Side-chain requirements of a nanobody directed at an acyl carrier protein

The site on this acyl carrier protein, from an uncultured Oscillibacter species, poses a mixed chemical problem: nonpolar side chains on short helices and loops lie among acidic residues. A binder must cover the nonpolar surface while leaving the carboxylates solvated or paired. Every structure and binding effect described here is predicted by computation, not measured.

Target sequence: MDSVMERIDKVFKIVFPGKDLTVDEGTTPDEVEGWDSLQHINLLSLLEDEFGIQFDVEQIVSMETVGDIARAVRDLI

Starting nanobody sequence: QVQLQESGGGLVQPGGSLRLSCAASGDFFSFYNVGWYRQAPGHQRELVAVKEVFFSPEYTESVKGRFTISRDNARKMVYLQMNSLKPEDTAVYYCNAKLAEVLLRYFGGYDYWGQGTQVTVSS

Numbering is sequential along each chain, not by an antibody scheme. Mutations are always in the binder, and each mutant is compared with the parent sequence, the best design up to that point.

1. The first mutant is F55->L, in CDR2, where the phenylalanine lies against target P29, W35, D36, S37 and H40. The model predicts impaired binding. The mutant has no reliable placement, so its contacts cannot be read. Leucine is still hydrophobic, which suggests that this spot also needs the size or flat face of the ring. The starting sequence remains the parent.

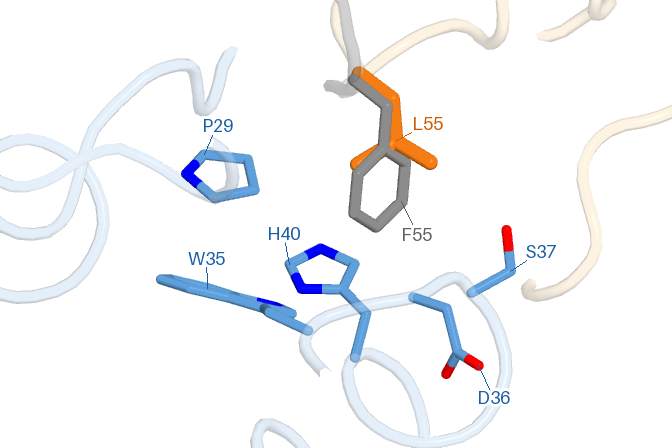
F55->L overlaid on the parent pose near target P29, W35, D36, S37 and H40, with the old side chain gray, the new one orange and target residues blue. Dashes in these pictures mark polar contacts in a single prediction; the description keeps to bonds found in a majority of the models.

2. The next is V53->I + V102->I. V53 in CDR2 only grazes target V61, while V102 in CDR3 rests on target I41 and I60. The binding prediction improves relative to the parent sequence. I53 now packs against V61, and I102 extends to target L44. An extra carbon at each position probably fills nonpolar space, although the two contributions cannot be separated. Both mutations are carried forward.

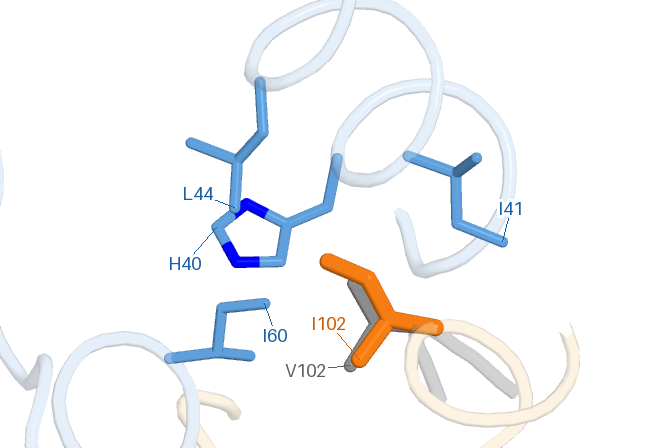
V102->I beside target H40, I41, L44 and I60.

3. F54->K + F55->H + I102->N alters both CDR2 and CDR3. F54 covers target P29, W35, H40, M63 and E64, F55 the adjoining patch around W35, and I102 target I41, L44 and I60. With these mutations, the binder is predicted to bind far less tightly. No dependable pose emerges. Charged or polar groups are presumably costly to bury here, but no one mutation can be blamed. The parent sequence is kept.

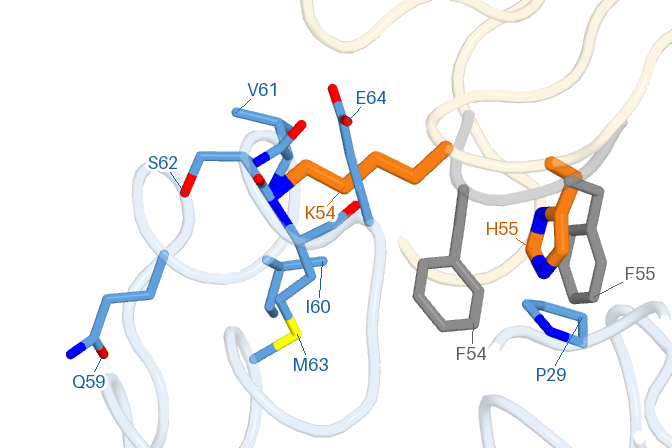
F54->K + F55->H overlaid on the parent pose, with target P29, I60, V61, M63 and E64.

4. In S30->M + F54->T + F55->S, the CDR1 serine makes only marginal contact with target V61, while both phenylalanines touch target P29, W35 and H40. Should this set be adopted, the target is expected to be held much more weakly. The model cannot settle on a complex. Small hydroxyl side chains probably leave the surface under the rings uncovered, and the effect of M30 is unknown. The set is dropped.

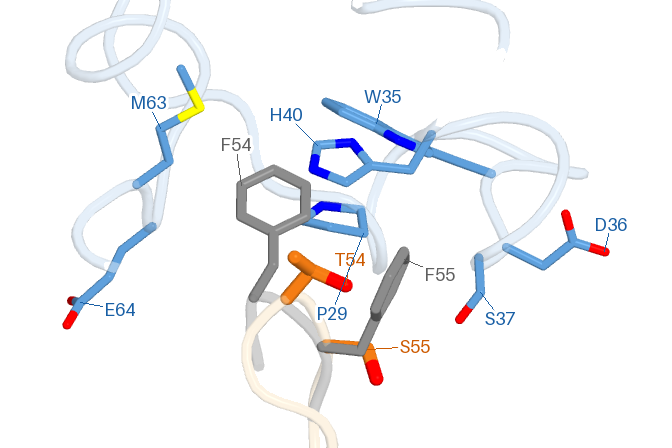
F54->T + F55->S overlaid on the parent pose, with target P29, W35, S37, H40 and M63.

5. F31->Y adds a hydroxyl to a CDR1 ring that sits on target V57 and V61. The model reports greatly improved binding. Y31 keeps those contacts, packs against target E58 and forms a hydrogen bond with it. Tyrosine appears to suit this boundary, where the ring can cover the valines while the hydroxyl meets an acidic neighbor. Y31 enters the parent sequence.

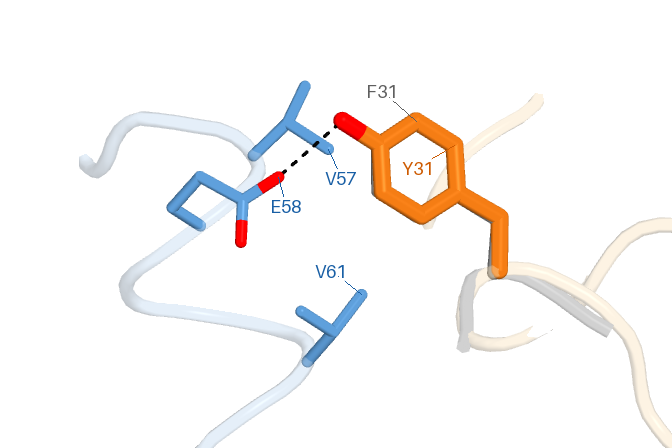
F31->Y beside target V57, E58 and V61.

6. F54->L + L103->V shrinks two hydrophobic residues. F54 spans target P29, W35, H40, M63 and E64, and L103 in CDR3 touches target V57 and I60. Computed binding is sharply weakened relative to the parent sequence. L54 no longer reaches P29 or W35, and V103 loses I60. Binder Y31 also stops packing on target E58, while binder E52 gains a hydrogen bond to target S37. Reduced nonpolar coverage is the likely cause, and neither mutation is retained.

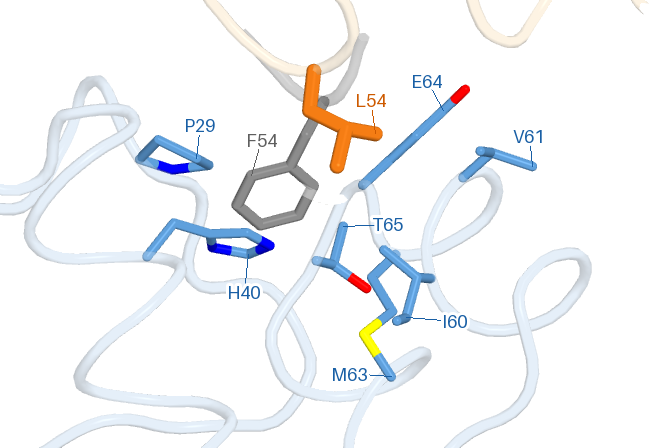
F54->L among target P29, H40, M63, E64 and T65.

7. L103->V is next made alone, again replacing the leucine on target V57 and I60. In the model, the binder appears to bind less tightly. The shorter valine reaches only V57, and binder F107 loses its own contact with V57, although binder F54 picks up target T65. The loss is smaller than in mutant 6, implying that F54->L carries a cost of its own there. The parent sequence stands.

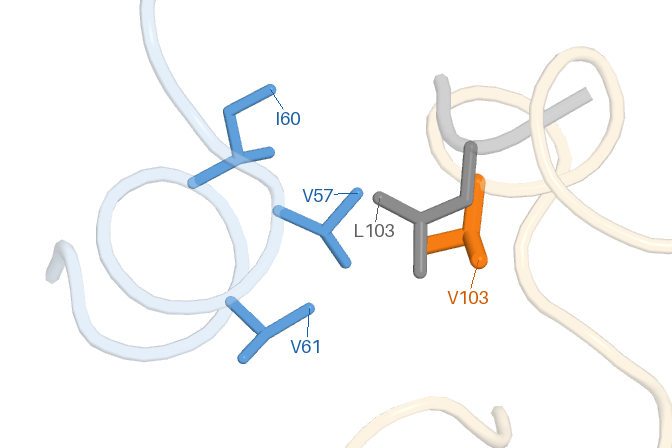
L103->V beside target V57, I60 and V61.

8. L103->V + Y106->F + F107->M changes three CDR3 residues that touch target V57. L103 also contacts target I60, and Y106 hydrogen-bonds to the backbone of target F55. With this set adopted, the target is predicted to be held more tightly. F106 gives up the hydrogen bond but packs on target D56, V57 and I60. V103 touches only V57, M107 makes no lasting contact, and binder F54 gains target T65. Since L103->V alone is unfavorable, the gain presumably involves position 106, position 107 or their interplay with the valine. One possibility is that F106 covers the part of I60 that the leucine vacates. All three mutations are carried forward.

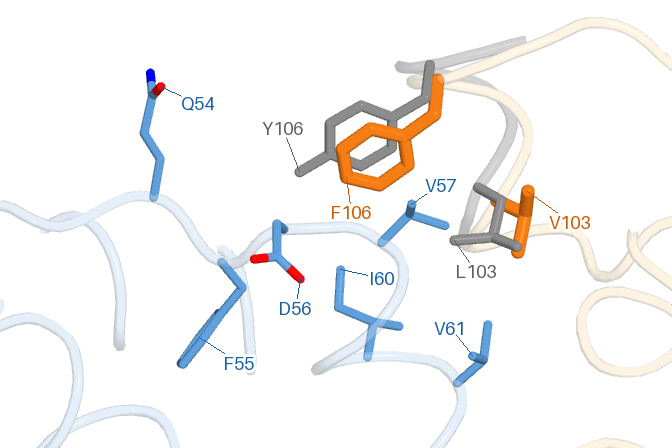
Y106->F + L103->V near target F55, D56, V57 and I60.

9. F55->W enlarges the binder ring lying against target P29, W35, D36, S37 and H40. The model gives severely impaired binding. W55 keeps these partners and adds a hydrogen bond to the backbone of target W35, but its neighbors shift. Binder F54 trades target P29 for V61, I53 leaves V61, and Y31 no longer packs on E58, while binder S56 gains a backbone hydrogen bond to target D30. The larger indole may fit only by displacing the surrounding interface. Phenylalanine is retained.

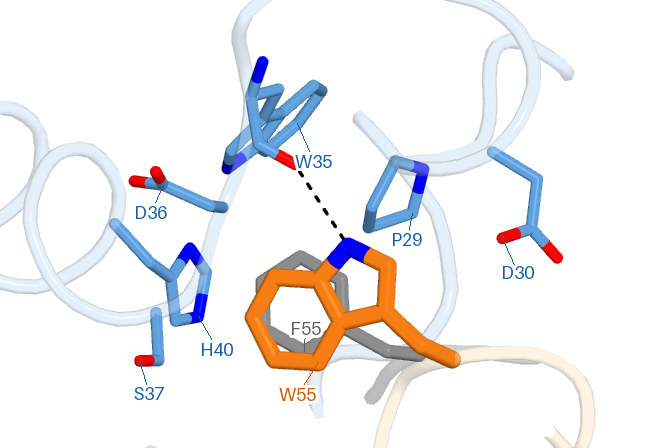
F55->W among target P29, D30, W35, D36, S37 and H40.

10. Y31->V + F55->N replaces the tyrosine on target V57, E58 and V61 and the phenylalanine beside target W35 and H40. The binding prediction falls far below that of the parent sequence, with no trustworthy pose. Valine cannot hydrogen-bond to E58, and asparagine offers little nonpolar surface, so either could be responsible. The parent sequence is unchanged.

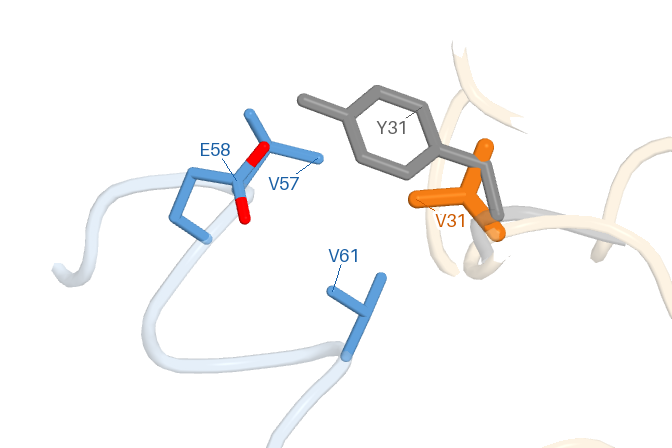
Y31->V overlaid on the parent pose, with target V57, E58 and V61.

11. In I53->L + F54->P + F106->K, the original residues touch, respectively, target V61, the patch from P29 and W35 across to T65, and D56, V57 and I60. With these mutations, the modelled binder appears to bind much less tightly. L53 still touches V61, but P54 retains only H40. K106 packs on V57 and I60 and hydrogen-bonds to the target F55 backbone. Binder R105 loses its salt bridge to target E48, while binder E52 bonds to S37 and M107 reaches V57. The lost packing at position 54 and the broken ion pair are plausible causes, though neither is isolated. The set is discarded.

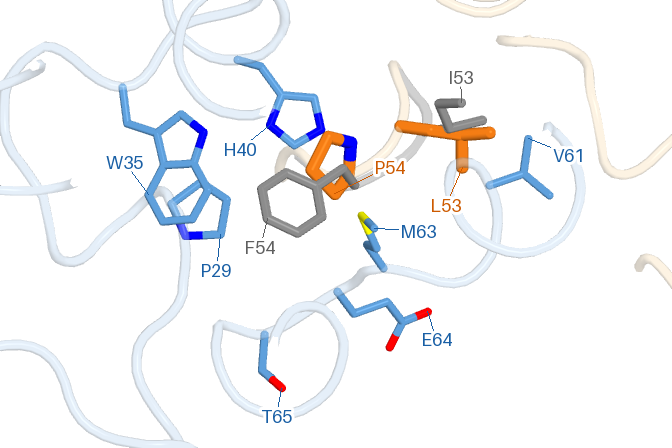
F54->P + I53->L near target P29, W35, H40, V61 and M63.

12. F55->Y + V103->A modifies the ring beside target W35, D36 and S37 and trims the valine on target V57. Were the pair adopted, the predicted hold on the target would be far weaker. The resulting pose is too uncertain to interpret. The added hydroxyl may lack room, and alanine may fall short of V57. Neither mutation is kept.

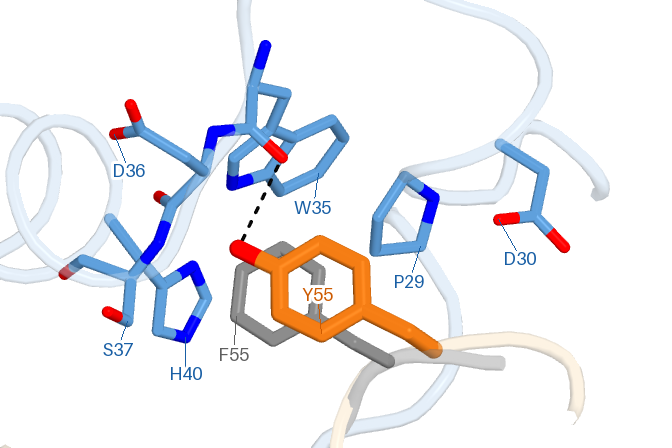
F55->Y near target P29, D30, W35, D36, S37 and H40.

13. E101->P replaces a CDR3 glutamate that rests against target I41. The model indicates essentially unaltered binding. Proline only brushes I41, which suggests that neither this contact nor the charge contributes much. With no clear gain, the parent sequence keeps E101.

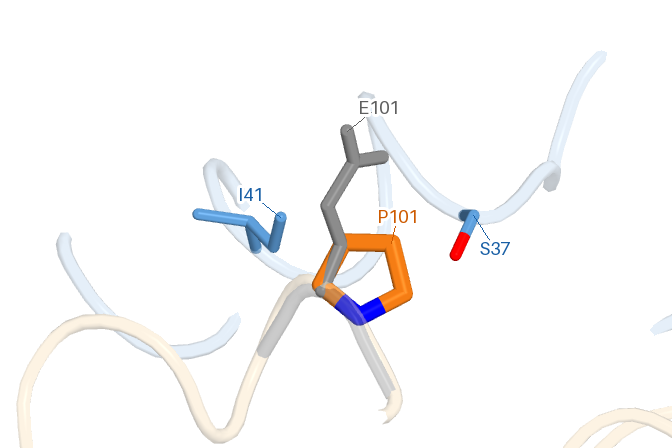
E101->P beside target S37 and I41.

14. F55->Y is now made alone, at the ring contacting target P29, W35, D36, S37 and H40. Computed binding is greatly weakened relative to the parent sequence, and no convincing pose is found. This mutation is therefore enough to account for a loss like that of mutant 12. The hydroxyl probably lacks space or a suitable partner here, whereas at position 31 it finds E58. F55 stays.

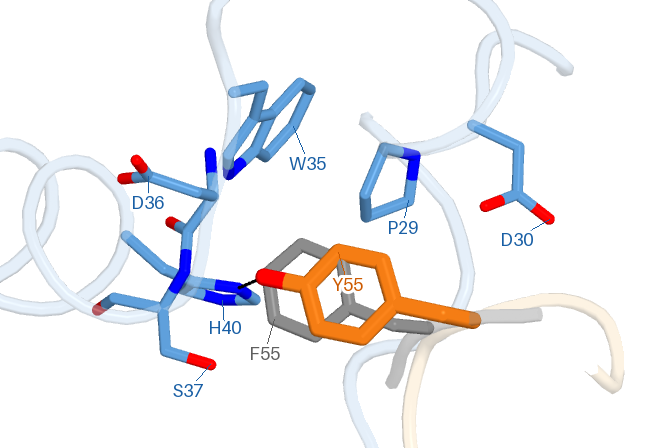
F55->Y as a single mutation, with target P29, W35, D36, S37 and H40.

15. Y31->L + F54->R + M107->F alters all three CDRs. Y31 contacts target V57, E58 and V61, F54 covers the patch around target H40 and M63, and M107 has no stable partner. With this combination, the binder is predicted to bind far less tightly, and its placement is unresolved. Leucine cannot hydrogen-bond to E58, and arginine brings charge to a largely nonpolar patch. These seem likelier causes than F107, which earlier parents carry. The mutant is set aside.

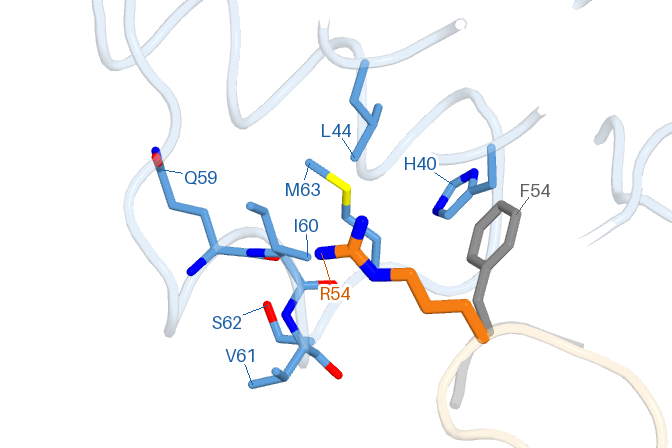
F54->R overlaid on the parent pose, with target H40, L44, I60, V61 and M63.

16. Y31->F + I102->K removes the hydroxyl that bonds to target E58 and replaces the isoleucine on target I41, L44 and I60. Should both be adopted, the target is expected to be held much more weakly. The model offers no credible complex. Reversing mutant 5 probably costs binding, but earlier designs with F31 still dock, so a lysine forced against aliphatic residues likely adds to the damage. The parent sequence is retained.

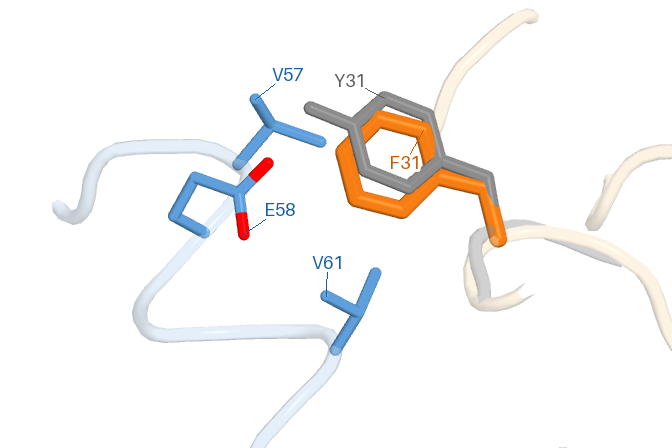
Y31->F overlaid on the parent pose, with target V57, E58 and V61.

The best design overall is mutant 8, which differs from the start by F31->Y + V53->I + V102->I + L103->V + Y106->F + F107->M. Its interface is modelled with confidence, and its predicted binding is far better than that of the starting nanobody.

Final sequence: QVQLQESGGGLVQPGGSLRLSCAASGDFFSYYNVGWYRQAPGHQRELVAVKEIFFSPEYTESVKGRFTISRDNARKMVYLQMNSLKPEDTAVYYCNAKLAEIVLRFMGGYDYWGQGTQVTVSS

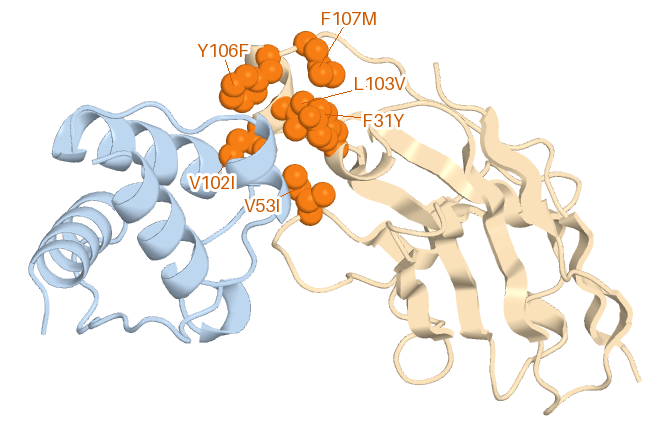
The whole final complex, with the target pale blue, the binder pale orange and side chains that differ from the start as orange spheres.

For this target, the predictions favor two adjacent CDR2 phenylalanines over the surface around target P29, W35 and H40. The case is firmest at binder position 55, where leucine, tyrosine and tryptophan each score worse alone, and every mutant that replaces F54 also fares poorly. At position 31 they favor tyrosine, which covers target V57 and V61 and hydrogen-bonds to E58.

The remaining nonpolar surface is best served, in these models, by I53 on target V61, I102 on I41, L44 and I60, and F106 on V57 and I60, although each is supported only in combination. Valine at 103 is favored only alongside F106 and M107, while position 101 accepts proline. Binder S56 and R105 pair with target D30 and E48, but neither is varied. The predictions argue against shrinking the CDR2 rings, enlarging F55, or placing polar or charged groups at 54, 55 and 102. They favor an added hydrogen bond where the surrounding packing survives it.